# Designing a minibinder against a DUF971 protein

The target was a bacterial DUF971 domain-containing protein.

Target sequence: MGVNKKTFAKEVSVNTAEQTLTIIWGDGHQTVFPLEGLRKSCPCAVCAGGHENMGKPIDPDIFKKPPTQTWTITNLEEMGNYAVQIYWGDGHNTGIYQWESLRSMCPCDICQPE

Starting binder sequence: GRIYLLVNDDETIRLRLEERLDSSSMTRYTFRDENGRRLLIFLFGETARRFERDGEVDFFHNRRFYIFRRVN

In silico complex, binder last:
């Protein structure tokens, strides 16, 4: 069982007061996503602007934008061992975020130098 | 509801459990802190099993490390 620790999520927390979703990865790295950027980067067909746009790279500045509202997450559901479906408080739940994509999107200075 | 803690050298944060849901690969906890603010915690795989077995695991919250601990 050769699990890639860099993209294996050990724990996730959603803090509504801080407006963050935090992932601790199997290699010990921490990713903190502002909920605004996470919601705006939803990979589903509607949010991407059509099926042909699904899976395209996310604007790296999306996590730097000021929030437009208070977001809530009501649930996460794992899709196999490779992705998570996020259930948003606005009723949106069609986004399947791959763990590998979430790790590559980490906005910290180590993962995004510059 | 049942009480859980986030503990480090400086503080103890008390979390009142509102809901616990299990699936084959993860456990979801829904908490309220002492100020009524909601915190969702998801533990996956071996971390979930260790927490169920031992009653505690290392946890990162608000840029600080805590021990996440079940109280009885």
């Amino acid at each position: 069982m050769g699990v890639n620790k860099k993209t294996f999520a050990k724990e996730v927390s959603v803090n509504t007061a801080e407006q963050t979703l935090t992932i601790i990865w199997g290699d010990g790295h921490q990713t903190v996503f502002p909920l605004e950027g996470l919601r705006k980067s939803c990979p589903c067909a509607v949010c991407a602007g059509g099926h042909e746009n699904m899976g395209k790279p996310i604007d790296p500045d999306i996590f730097k934008k000021p929030p437009t509202q208070t977001w809530t997450i009501t649930n996460l559901e794992e899709m196999g061992n490779y992705a998570v479906q996020i259930y948003w408080g606005d009723g949106h739940n069609t986004g399947i975020y791959q763990w590998e994509s979430l790790r590559s999107m980490c906005p910290c200075d180590i993962c995004q130098p510059e | 509801g049942r009480i859980y803690l986030l503990v480090n050298d400086d503080e103890t944060i008390r979390l009142r459990l509102e809901e616990r849901l299990d699936s084959s690969s993860m456990t979801r906890y829904t908490f309220r802190d002492e100020n009524g603010r909601r915190l969702l915690i998801f533990l996956f795989g071996e971390t979930a099993r260790r927490f169920e077995r031992d009653g505690e695991v290392d946890f990162f919250h608000n840029r600080r490390f805590y021990i996440f601990r079940r109280v009885n």

All structures and binding effects here were computed, so they are plausible estimates rather than measurements.

## Trial 1: R38->E

The binder's R38, on strand 4, hydrogen-bonded to the backbone of target I73. With R38->E, the design was more likely to bind, by the model, and became the current lead. The glutamate bonded to target T16 instead, and binder T47 gained a contact with target E11. The shorter, acidic side chain may have found a better partner in the threonine hydroxyl.

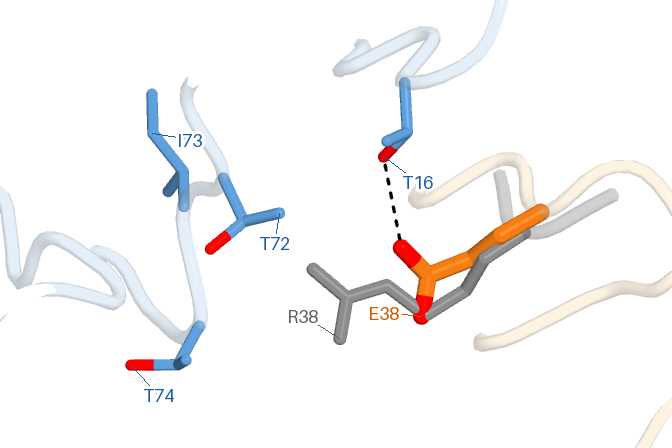
Binder R38->E beside target T16, T72, I73 and T74, with the old side chain gray, the new one orange and target residues blue. Here and below, any dashes link polar atoms that lie close in one sampled model; a bond that most other predictions lack is treated as absent in the text.

## Trial 2: D22->A

D22->A removed a carboxylate on binder strand 2 that had no lasting contact with the target. A far weaker binder was expected, and the substitution was dropped. The variant could not be placed reliably on the target, a result the contacts did not explain.

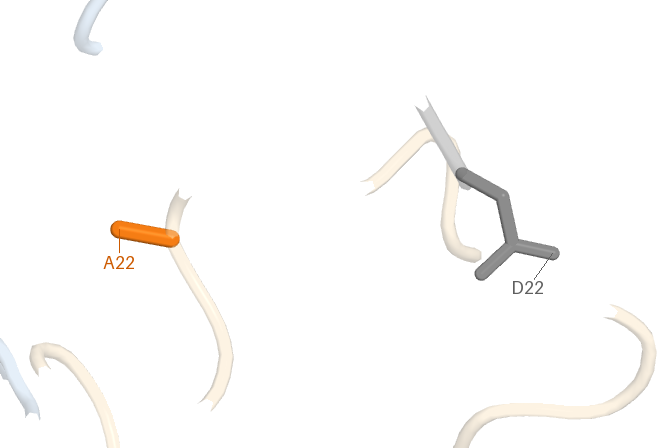
Binder D22->A overlaid on the earlier pose, with no target residue close enough to draw.

## Trial 3: L40->Y, F42->A, F44->L

L40->Y, F42->A and F44->L altered strand 4 where its backbone paired with target V14, V12 and K10, respectively. Binder L40 also rested on target V14, binder F42 on target V12, N75 and L76, and binder F44 on target K10, E11, V12, E78 and W99.

The model judged binding far less likely, and the current lead stayed. No dependable pose emerged. Losing both phenyl rings plausibly undermined the packing around the paired strands, although the tyrosine could also have contributed.

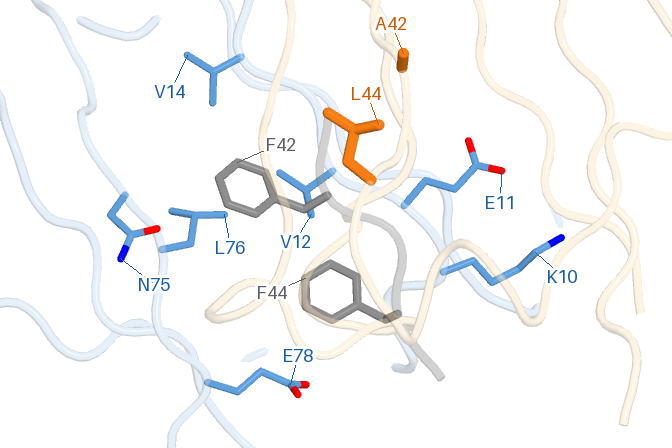
Binder F44->L and F42->A overlaid on the earlier pose, with target K10, E11, V12, V14, N75, L76 and E78.

## Trial 4: F42->L

F42->L changed only the ring lying against target V12, N75 and L76. The variant was expected to be a much weaker binder and was discarded. Its position on the target became uncertain. Since leucine is also hydrophobic, the site probably depended on phenylalanine's size and flat shape.

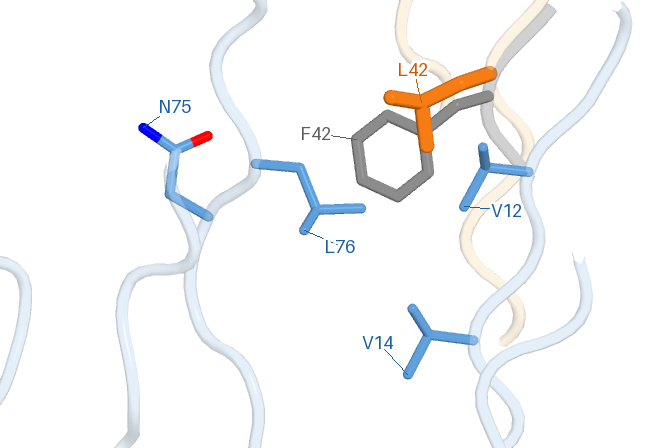
Binder F42->L with target V12, V14, N75 and L76.

## Trial 5: R37->V

On strand 4, R37->V replaced an arginine that leaned on target A17. Binding was less likely, by the model, so arginine stayed. Valine still touched that alanine, leaving no clear explanation in the contacts.

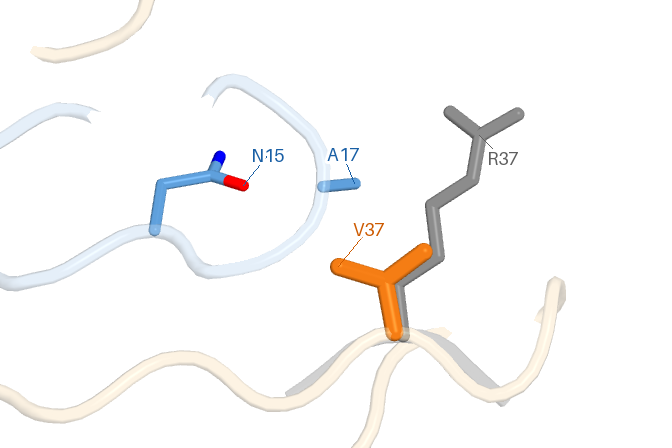
Binder R37->V with target N15 and A17.

## Trial 6: L39->S

The strand 4 leucine changed by L39->S lay against target N15. The prediction was for a weaker binder, and the current lead was kept. Serine only grazed target V14, and binder E38 lost its hydrogen bond to target T16. Leucine's bulk may have both covered the asparagine and steadied the neighboring bond.

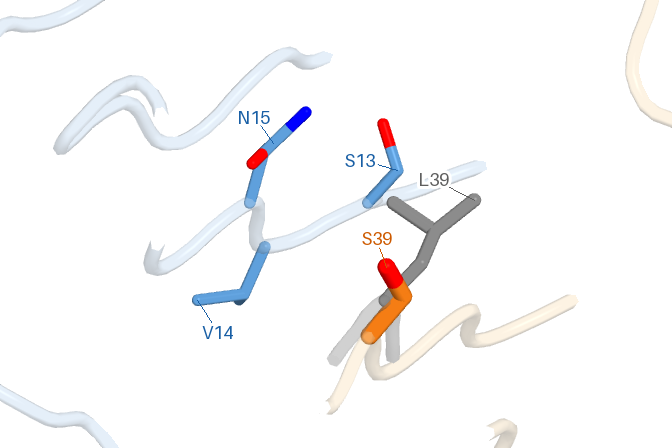
Binder L39->S with target S13, V14 and N15.

## Trial 7: F42->S, F44->R

F42->S and F44->R put polar side chains in place of the rings covering target V12, L76, W99 and nearby residues. This design was far less likely to bind, by the model, and was set aside. It had no reliable binding pose. A small hydroxyl and a charged group were probably poor partners for that hydrophobic patch, though their effects were not separated.

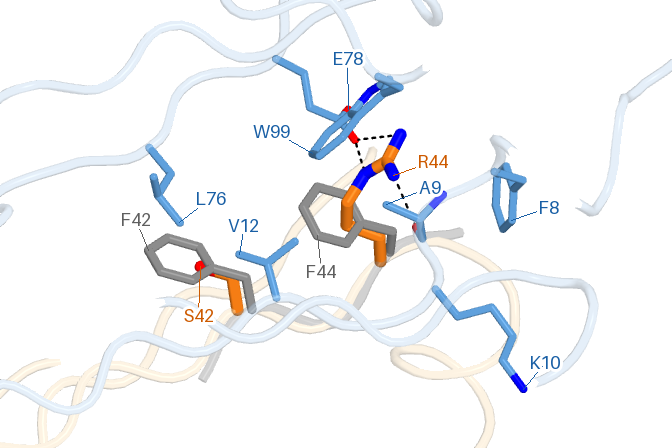
Binder F44->R and F42->S with target F8, A9, K10, V12, L76, E78 and W99.

## Trial 8: R28->N, F42->Y, F65->D

This trial combined R28->N, F42->Y and F65->D. On strand 3, R28 hydrogen-bonded to the target's N75 and T74 backbone. Binder F42 occupied its site by target V12, while binder F65, on strand 6, touched target Q30.

A much weaker binder was predicted, and none of the three was kept. With no trustworthy pose, asparagine's shorter reach, tyrosine's hydroxyl and aspartate's charge all remained possible causes.

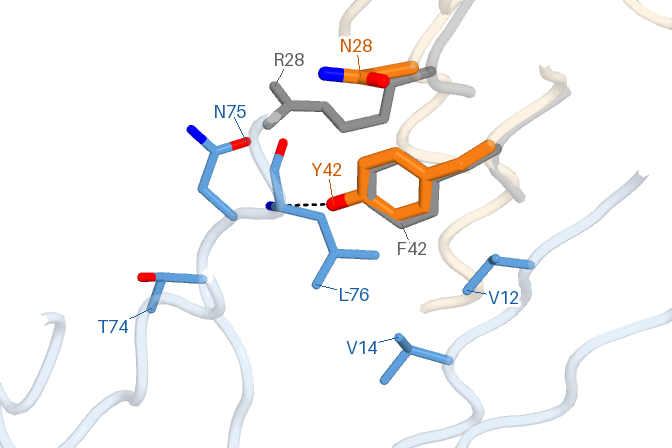
Binder F42->Y and R28->N with target V12, V14, T74, N75 and L76.

## Trial 9: L21->R

L21->R introduced a charge on strand 2, where leucine made no consistent target contact. The model rated this design more likely to bind, making it the current lead. Arginine did not engage the target either, but binder E38 gained a backbone-to-backbone hydrogen bond with target T16. The benefit may therefore have been indirect, through extended strand pairing.

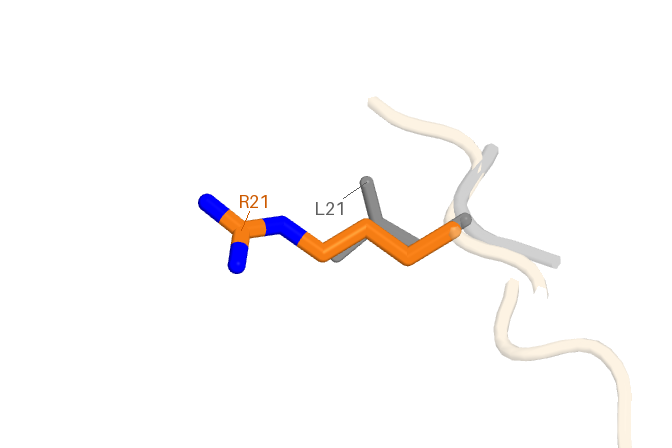
Binder L21->R, with no target residue close enough to draw.

## Trial 10: M26->W, H61->S

M26->W and H61->S changed residues on strands 3 and 5 that only brushed target L76 and N15, respectively. The pair was expected to give a weaker binder and was not retained.

Tryptophan merely skimmed target L76, E77 and E78, as serine did target N15, T22 and Q30. Binder R28 lost its bond to the target T74 backbone, binder F42 left target N75, and binder E38 bonded to target T16 through its backbone in place of its side chain. The bulky indole may have displaced its neighbors, but it was not tested alone.

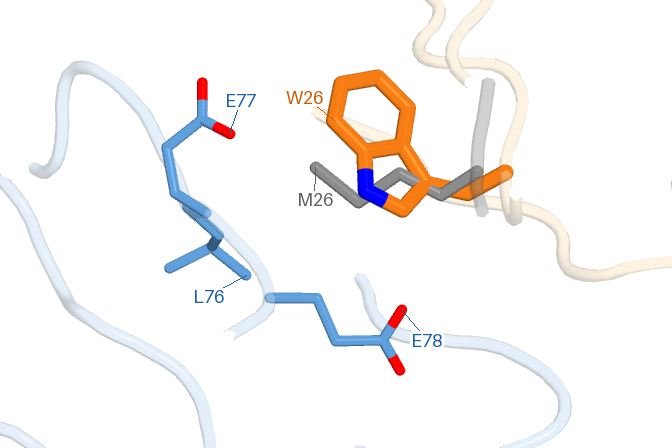
Binder M26->W with target L76, E77 and E78.

## Trial 11: R21->N, R37->N

R21->N and R37->N removed two binder arginines, the first without steady target contact and the second resting on target A17. The result was expected to be a stronger binder and became the current lead. Contacts at both positions were unchanged and did not account for the gain, which could have come from either substitution.

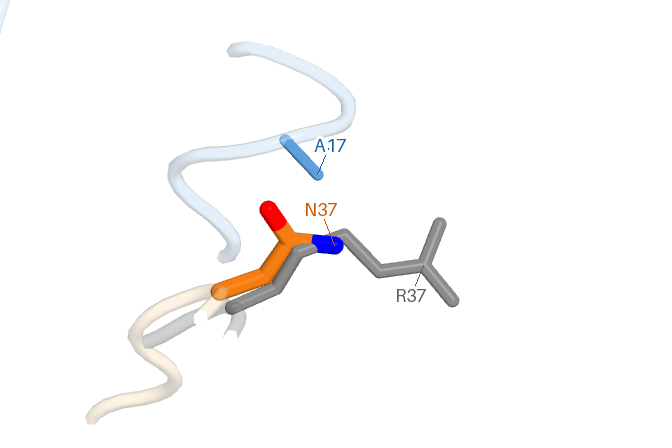
Binder R37->N with target A17.

## Trial 12: D10->R, E46->R, D54->E

D10->R lay in a binder loop, and E46->R and D54->E in helix 1. None of the original residues touched the target consistently. By the model, binding became less likely, so the current lead stood. The replacements formed no stable contacts either. The two charge reversals might have affected the binder's fold or its longer-range electrostatics.

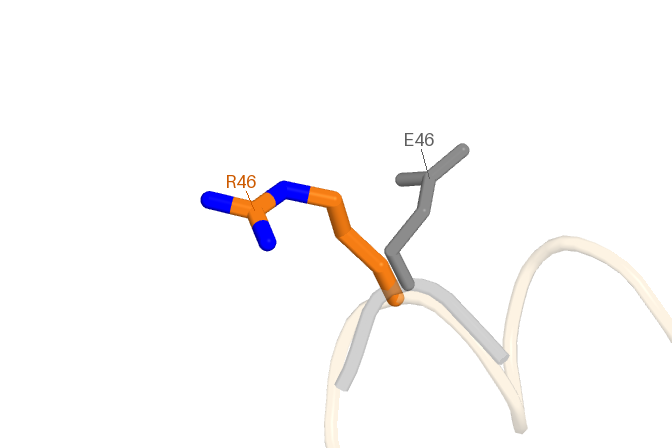
Binder E46->R, with no target residue close enough to draw.

## Trial 13: R28->V

In the current lead, R28 lay against target N75 and hydrogen-bonded to it. R28->V made binding far less likely, by the model, and was rejected. Valine scarcely reached the asparagine and has no side-chain hydrogen-bond donor, suggesting that this position needed length and a polar tip.

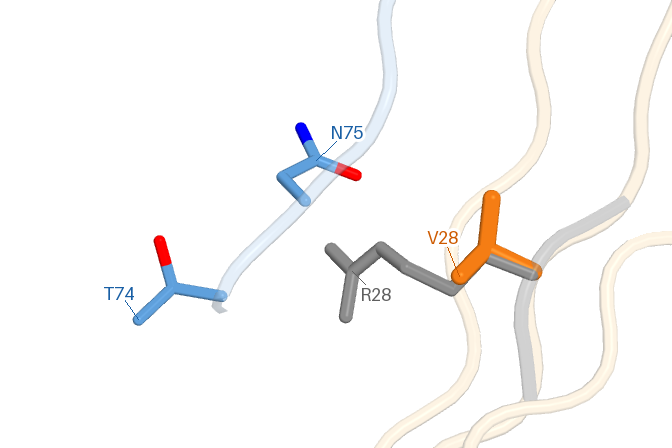
Binder R28->V with target T74 and N75.

## Trial 14: L40->Q, F42->Y, F60->H

L40->Q and F42->Y altered the strand 4 side chains covering target V14, V12, N75 and L76, while F60->H changed a strand 5 ring lying on target T22, I24 and Q30. The expected result was a far weaker binder, and the current lead remained.

The strand pairing survived, and glutamine and tyrosine added hydrogen bonds to the backbones of target I73 and L76, respectively. However, tyrosine lost the contact with target N75, and histidine retained only target I24. The new polar bonds apparently could not repay the lost packing and the cost of shedding water.

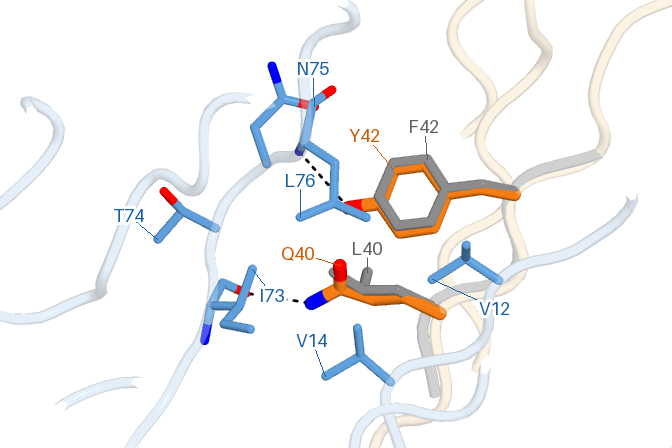
Binder F42->Y and L40->Q with target V12, V14, I73, T74, N75 and L76.

## Trial 15: R28->I, L40->I, F59->I

R28->I, L40->I and F59->I replaced the arginine bonded to target N75, the leucine on target V14 and the strand 5 ring across target E11 and S13. The model found this variant much less likely to bind, and it was dropped.

Binder I28 only grazed target N75 and L76, binder I40 kept its backbone bond but lost its packing, and binder I59 reached only target E11. The backbone of binder F60 gained a bond to target E11, but binder T47 and N62 lost their links to target E11 and N15, respectively. Isoleucine, branched near the backbone, probably lacked the necessary reach at one or more sites.

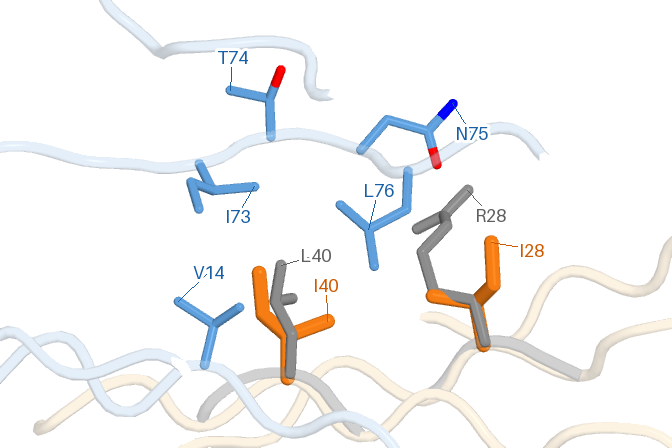
Binder L40->I and R28->I with target V14, I73, T74, N75 and L76.

## Trial 16: D22->A, V57->I, Y66->M

D22->A, V57->I and Y66->M fell on binder strands 2, 5 and 6. The valine lightly touched target E11, and the other two had no regular target contact. Together they gave an expected stronger binder, which became the current lead.

Contacts at these positions stayed the same. Elsewhere, binder M26 settled against target E78, and binder E38 traded its side-chain bond to target T16 for one from its backbone. D22->A had been very unfavorable alone in trial 2, so its effect seemed to depend on the surrounding sequence.

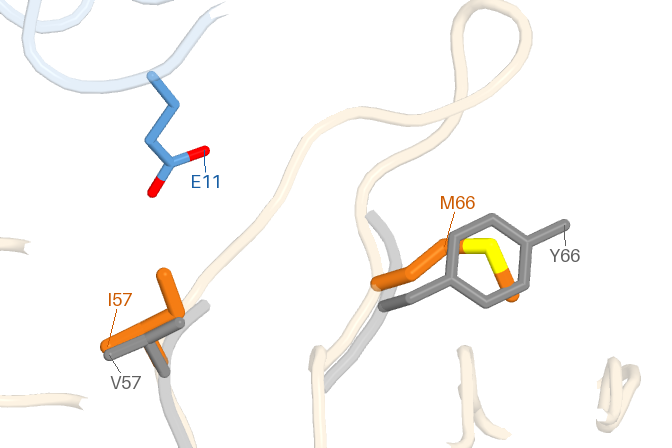
Binder V57->I and Y66->M with target E11.

## The final design and what the target favored

The best design came from trial 16 and carried L21->N, D22->A, R37->N, R38->E, V57->I and Y66->M. It had a confidently predicted interface and was far more likely to bind than the starting design, by the model.

Final binder sequence: GRIYLLVNDDETIRLRLEERNASSSMTRYTFRDENGNELLIFLFGETARRFERDGEIDFFHNRRFMIFRRVN

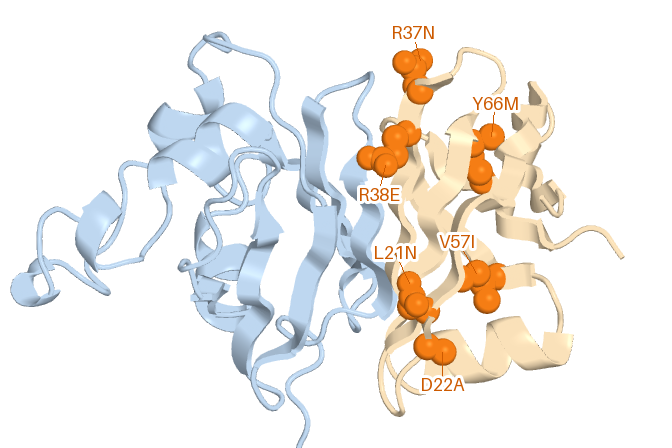
The final complex, with the target pale blue, the binder pale orange and side chains that differ from the start as orange spheres.

The predictions favored a binder whose strand 4 paired, through positions 38, 40, 42 and 44, with the backbone of target T16, V14, V12 and K10. Along that binder strand, glutamate was preferred to arginine at 38, leucine to serine at 39, and phenylalanine to leucine at 42. On strand 3, R28 supplied a long hydrogen-bond donor for target N75. Hydrophobic packing also came from binder L40 and the rings of F44, F59, F60 and F65, although these were changed only in combinations.

The predictions argued against shrinking these side chains or making the hydrophobic ones polar, even in exchange for new hydrogen bonds. They favored keeping this core intact and varying its edges and positions outside the interface, where outcomes were mixed and each substitution had to be judged in its own sequence context.